User: The target is the phosphocarrier protein HPr from Collinsella: MYSKTTTIVNASGLHARPAAVFAKQAGAYESKVTIRNITKASSALDATSMLSIMMLAAKQGDEVEIAAEGADEEKAVDELVQLLEDGCGE

The starting nanobody, numbered sequentially along its chain, is: EVQLVESGGGLVQTGGSLRLSCTASGSTFRFNPMGWYRQVPGTQYELVAGIIGSTPAGYEDSVKGRFTISRDNAKNTLYLQMNSLKPEDTGMYYCAGYDRASKKDSWGQGTQVTVSS

Backbone model:
């Protein structure tokens, strides 16, 4: 298992558009990927689920944890953290 | 296949109430989390209210105190009680859930809510 934390940069948080971008990329890895909102003390949810990502209610400035377990776990976490820091294309 | 079916939408006056229902085929334990999402004309989909296990989560700020999400696992049904409705609540309301068996999101077809002034 490998995990990292990062801060949400999107002005409107992880709303529908960034959630969809993140979920699509999270689905491209062999590892099981989860995300949770540390700031709001959420449980970890499947990162490939757009509806679960939106349910985190992650706002700009919230800290989130990306965790992965599998053969490509370090690549998955590092790239997904970078995607979040890039604003999921916003 | 597994389906989510919404009901309870309609036309209501400002200040009125509606109760939306969403019935899941099979066990609702398979759908976790679940939520209500809406698309108001000219906007993206937004989370209205979610539920993780039996704990409500993720109420949109504009609906806090007016809407209540709940679920009845014995009936495989998710509810949204909408009180003090406003014209800005007008939109298509979707029931959605993460299907733990297929590991995919499942979305209903939607139910229209129209709030007149």
């Amino acid at each position: 298992m490998y995990s990292k934390t990062t801060t949400i940069v999107n002005a409107s948080g992880l709303h529908a558009r960034p959630a969809a971008v993140f979920a699509k990329q999270a689905g491209a890895y062999e590892s099981k990927v989860t995300i949770r909102n540390i700031t709001k003390a959420s449980s970890a949810l499947d990162a490939t689920s757009m509806l679960s990502i939106m349910m985190l209610a992650a706002k700009q400035g919230d800290e989130v944890e990306i965790a992965a377990e599998g053969a490509d776990e370090e690549k998955a976490v590092d790239e997904l953290v970078q995607l979040l820091e890039d604003g999921c294309g916003e | 296949e597994v389906q989510l079916v919404e009901s309870g939408g309609g036309l209501v006056q400002t200040g009125g109430s509606l109760r939306l229902s969403c019935t899941a085929s099979g066990s609702t334990f398979r759908f976790n989390p679940m939520g209500w999402y809406r698309q108001v004309p000219g906007t993206q989909y937004e989370l209205v209210a979610g539920i993780i296990g039996s704990t409500p989560a993720g109420y949109e700020d504009s609906v806090k105190g007016r809407f209540t999400i709940s679920r009845d696992n014995a009936k495989n049904t998710l509810y949204l009680q909408m009180n003090s409705l406003k014209p800005e609540d007008t939109g298509m309301y979707y029931c959605a859930g993460y299907d733990r068996a297929s590991k995919k999101d499942s979305w209903g077809q939607g139910t229209q809510v129209t709030v007149s002034s």

Model: All structures and effects on binding here are computed rather than measured, so they may be mistaken.

User: What does G35R do to the nanobody?

Model: It is predicted to bind far worse. Gly35, in CDR1, only grazes the target's Met55, and with arginine the model finds no reliable binding pose. A long, charged side chain probably fits poorly so close to that hydrophobic residue.

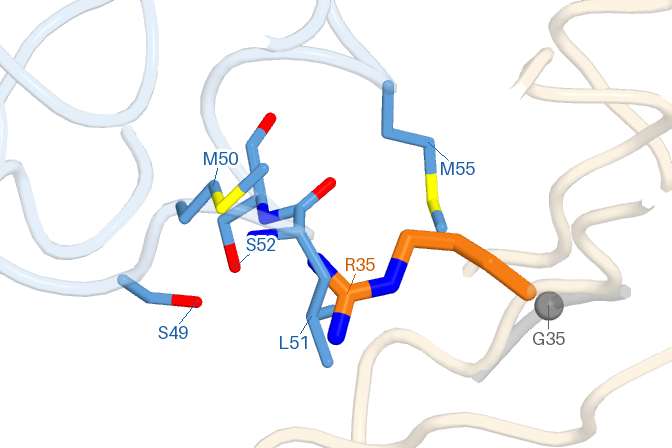
G35R overlaid on the parent's pose near target Leu51 and Met55, with the old side chain gray, the new one orange and target residues blue. Throughout, dashed lines are the polar contacts of just the one model drawn; some don't hold up in repeat predictions, and the text doesn't count them.

User: What about P33E, Y98R and D105N together?

Model: Predicted affinity falls steeply, and no convincing complex forms. In the parent sequence, Pro33 of CDR1 rests against target Ser52 and Met55. In CDR3, Tyr98 hydrogen-bonds to target Asp46, while Asp105 bonds to target Ser49 and the backbone of Met50 and Leu51. With all three changed, no single substitution can be blamed.

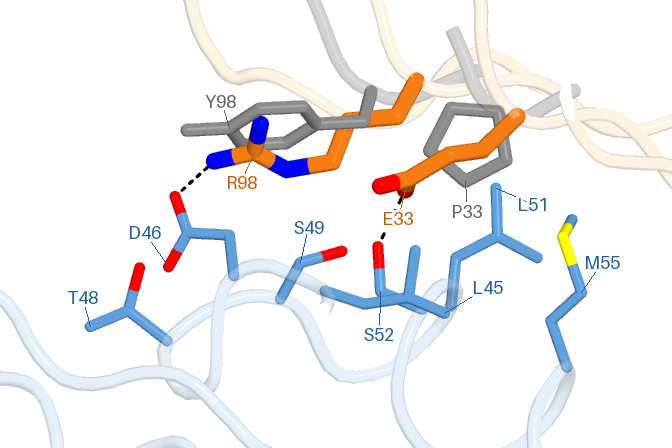
Y98R and P33E with target Asp46, Ser49, Ser52 and Met55.

User: And D105N alone?

Model: This too is predicted to impair binding severely, leaving no dependable pose. Target Met50 and Leu51 begin a helix, where exposed backbone NH groups suit a negatively charged hydrogen-bond acceptor. Asparagine is about the size of aspartate but neutral, which suggests that the carboxylate matters.

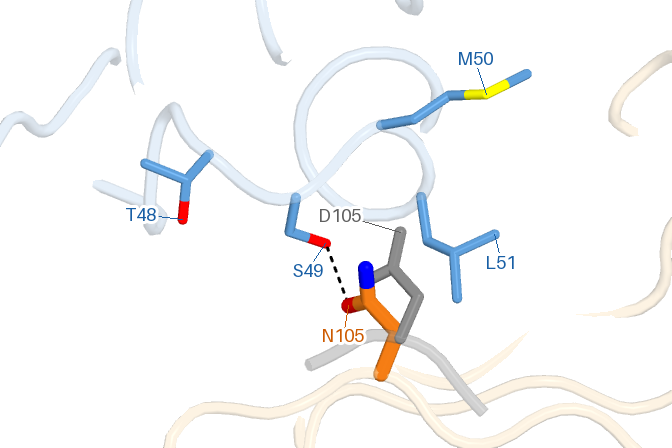
D105N beside target Ser49, Met50 and Leu51.

User: How does D105G compare with the parent sequence?

Model: Predicted affinity is much lower, again without a settled pose. Glycine has no side chain to bond with target Ser49 or lie against Leu51, so the nanobody probably loses an anchor.

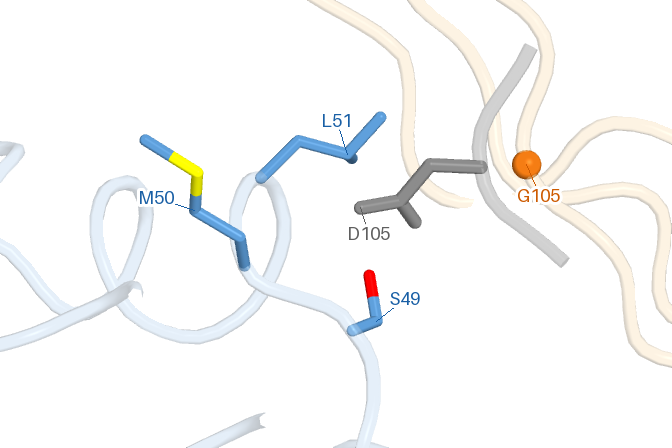
D105G overlaid on the parent's pose, with target Ser49, Met50 and Leu51.

User: What happens with P33V?

Model: The variant is predicted to bind worse. Proline touches target Ser52 and Met55, whereas valine keeps only Met55. The nanobody's Ala96 and Trp107 gain packing against target Leu51, but in this background that apparently does not compensate.

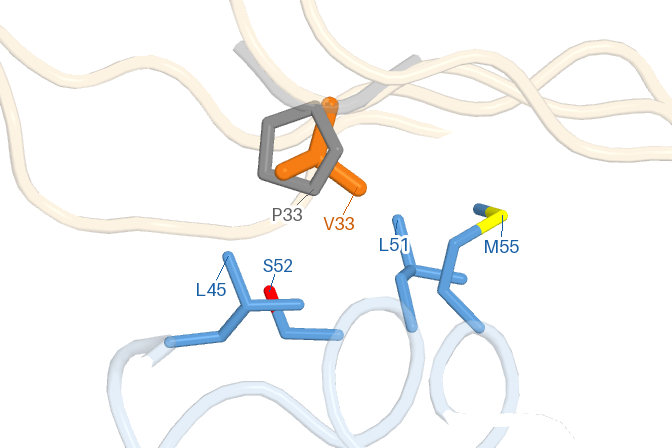
P33V among target Leu45, Leu51, Ser52 and Met55.

User: Suppose we combine G35Q, G50Y and Y98S.

Model: Predicted affinity drops sharply, and the model cannot place the nanobody with confidence. Gly35 and CDR2's Gly50 both lie close to target Met55, so larger residues may crowd it. Serine is also probably too short to reach target Asp46 as Tyr98 does. These effects cannot be separated here.

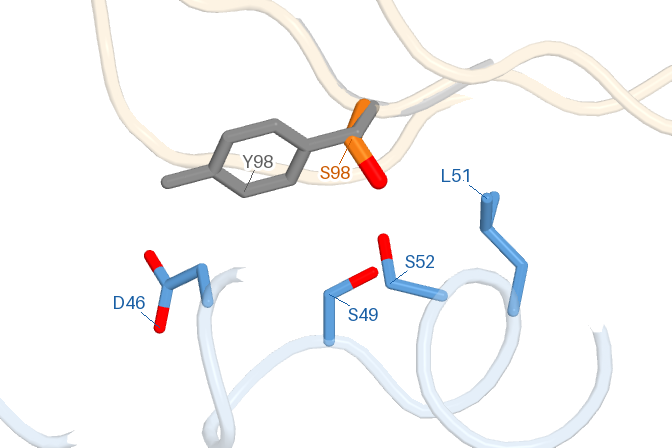
Y98S overlaid on the parent's pose, near target Asp46 and Ser49.

User: What do G35N, G58M and A96G do?

Model: They are predicted to impair binding greatly. Asn35 gains a hydrogen bond to the backbone of target Leu51, and Tyr98 gains one to target Thr48, but framework Gln44 loses its bond to the backbone of target Arg17. Met58 in CDR2 and Gly96 in CDR3 only brush target Met55 and Leu51, respectively. These contacts do not readily explain so large a fall.

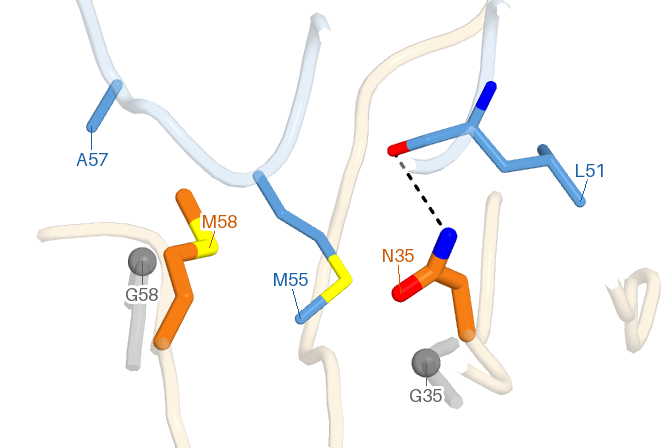
G35N and G58M with target Leu51, Met55 and Ala57.

User: How about A96V, G97L, Y98N and D105Y?

Model: This CDR3 variant is predicted to bind far worse and has no trustworthy pose. It adds bulk at positions 96 and 97, both near target Leu51, and replaces the residues that bond to target Asp46 and Ser49. Losing Asp105 could be enough, judging by the single substitutions there.

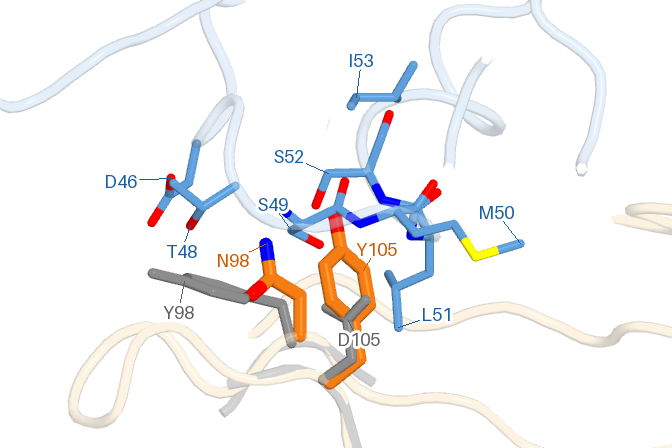
D105Y and Y98N overlaid on the parent's pose, with target Asp46, Ser49 and Leu51.

User: And I51V, G97I and D105L?

Model: Predicted affinity is far lower, with no reliable complex. The nanobody's Ile51 and Gly97 have only marginal contact with target Met55 and Leu51, respectively. Leucine at 105 cannot accept aspartate's hydrogen bonds, a likely cause, though the other substitutions may contribute.

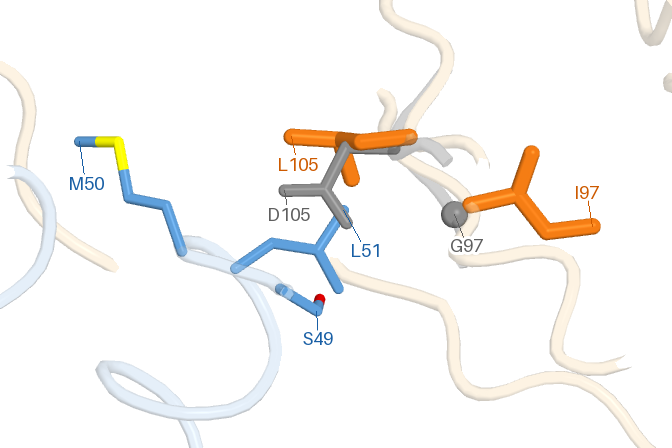
D105L and G97I overlaid on the parent's pose, by target Ser49, Met50 and Leu51.

User: What does G58Q do?

Model: Predicted affinity rises, and this variant becomes the parent sequence. Like glycine, Gln58 skims target Met55 and Ala57, but it also just reaches Lys40. A long polar side chain may suit that loop, although such light contacts do not fully explain the gain.

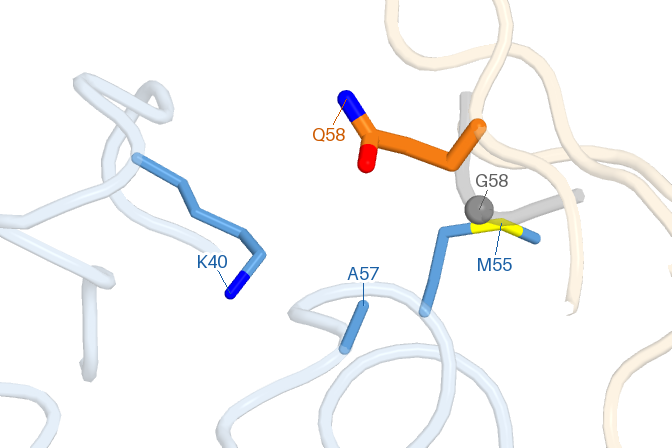
G58Q near target Lys40, Met55 and Ala57.

User: What is the effect of I52D on that parent?

Model: Predicted affinity is about the same, so the parent sequence stays. In CDR2, Ile52 packs against target Leu45 and Met55, whereas Asp52 hydrogen-bonds to target Ser43. The nanobody's Ser54 also bonds to Ser43, while its Tyr37 loses packing on Met55. The polar gains seem to balance the hydrophobic losses.

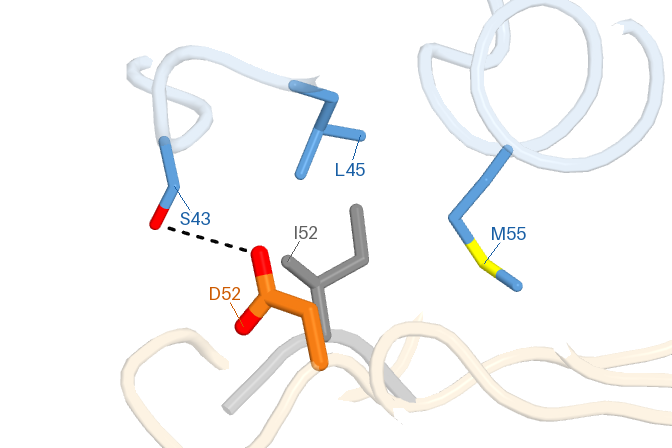
I52D with target Ser43, Leu45 and Met55.

User: What if I52D comes with I51Y and P56N?

Model: The combination is predicted to bind better and becomes the parent sequence. Asp52 now bonds to both the side chain and backbone of target Ser43 and packs against Leu45. Tyr51 only grazes target Met55, as isoleucine does, and Asn56 newly brushes target Ala41.

In the framework, Gln44 gains packing on target His15, Tyr45 forms a backbone-to-backbone bond with target Ala16, and Glu60 replaces Asp61 in a salt bridge to target Lys59. Since I52D alone is neutral, its companions may help seat the loop, but their roles are not separable.

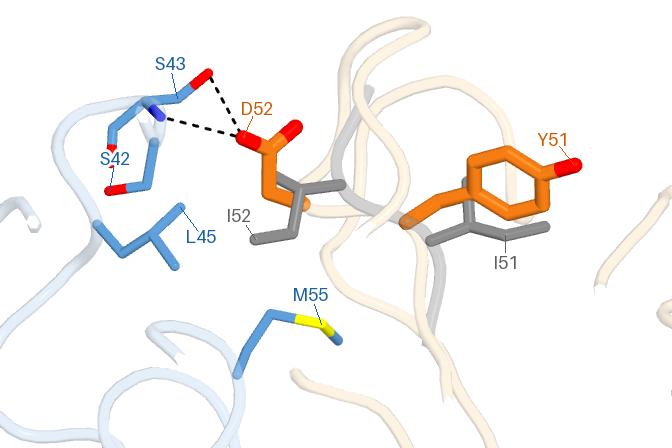
I52D and I51Y beside target Ser42, Ser43, Leu45 and Met55.

User: How do G50S, D52W, Y59F and Y98I fare?

Model: They are predicted to impair binding. Ser50 gains a bond to the backbone of target Met55, and Trp52 packs against target Ser42, Leu45 and Leu56. However, the bonds from position 52 to target Ser43 and from 98 to target Asp46 vanish, and Phe59 loses tyrosine's faint touch on target Ala57. The framework also loses its backbone bonds to target Ala16 and Arg17. The new contacts apparently cannot replace these polar ones.

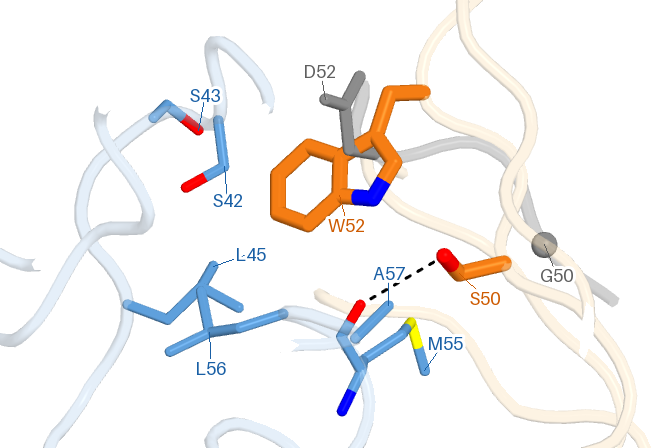
D52W and G50S, with the parent overlaid on the new pose, near target Ser43, Leu45, Met55 and Leu56.

User: What about A96G alone?

Model: Predicted affinity is essentially unchanged, and the parent sequence keeps Ala96. Alanine packs on target Leu51, while glycine scarcely reaches it, and framework Trp107 loses its packing on target Met54. The methyl group seems to contribute little here.

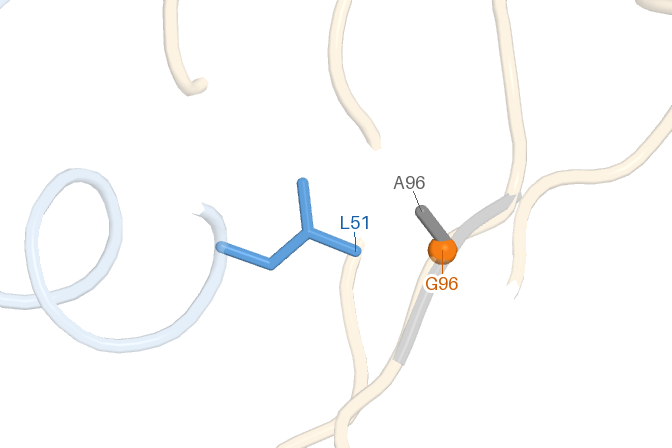
A96G next to target Leu51.

User: What happens with F29S, P33V, M34I and A57V?

Model: This set is predicted to improve binding, and all four substitutions carry forward. Pro33 packs only on target Met55 in this parent, but Val33 fits among Leu45, Leu51, Ser52 and Met55. The nanobody's position 34 still just brushes Met55, and its positions 29 and 57 make no lasting contact.

Elsewhere, Gln58 bonds to the backbone of target Lys40, Asp61 forms a salt bridge with that lysine, and Leu47 packs on target Ala57. Asp105 loses its backbone bonds to target Met50 and Leu51 and its packing on Ser49, but keeps the Ser49 hydrogen bond. P33V alone lowers predicted affinity in the starting sequence, so any benefit of valine seems to depend on its surroundings.

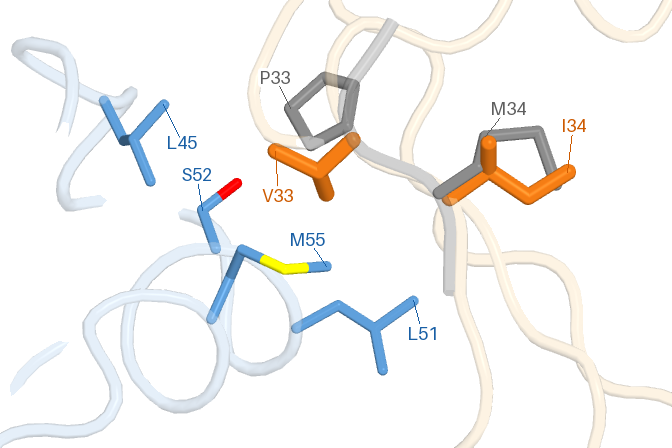
P33V and M34I with target Leu45, Leu51, Ser52 and Met55.

User: And G35E, Y51T, N56R and D105Y?

Model: Predicted affinity falls a long way, and no credible pose remains. The nanobody's Tyr51 and Asn56 touch the target only lightly, at Met55 and the Ala41–Ser43 loop, respectively. Enlarging Gly35 beside Met55 and removing Asp105's bond to target Ser49 are likelier causes, given the single substitutions at those positions.

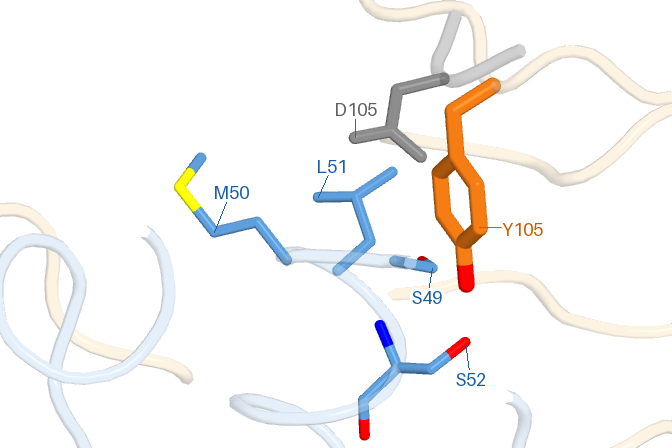
D105Y overlaid on the parent's pose, near target Ser49, Met50, Leu51 and Ser52.

User: Which design is best overall?

Model: The best combines F29S, P33V, M34I, I51Y, I52D, P56N, A57V and G58Q. It has a confidently modelled interface and is predicted to bind far better than the start: EVQLVESGGGLVQTGGSLRLSCTASGSTSRFNVIGWYRQVPGTQYELVAGYDGSTNVQYEDSVKGRFTISRDNAKNTLYLQMNSLKPEDTGMYYCAGYDRASKKDSWGQGTQVTVSS

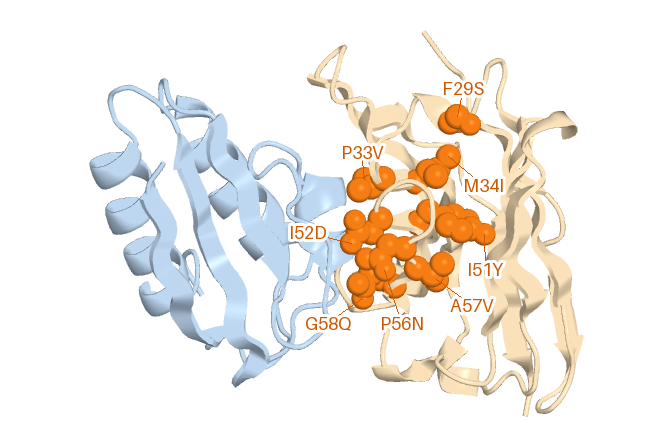
The whole final complex, with the target pale blue, the nanobody pale orange and side chains that differ from the start as orange spheres.

User: What does this target want from a binder?

Model: The predictions favor nonpolar and aromatic side chains over the target's hydrophobic patch of Leu51, Met54 and Met55. The nanobody covers it with Tyr37, Leu47, Ala96, Trp107 and, in this background, Val33.

Around that patch, they favor matched polar partners. Aspartate at 105, bonded to target Ser49, has the clearest support, since even asparagine is predicted to bind far worse. Tyr98 and Lys103 engage target Asp46, Asp52 bonds to target Ser43, and Gln58 and Asp61 hold target Lys40. Framework Gln44 and Tyr45 add hydrogen bonds along target His15 to Arg17.

The predictions argue against replacing Asp105 or enlarging Gly35. Replacing Tyr98 or enlarging Gly50 or Gly97 also looks unfavorable, though those changes appear only in combinations. Added contacts do not by themselves raise predicted affinity, and substitutions at 33 and 52 need judging together with their neighbors.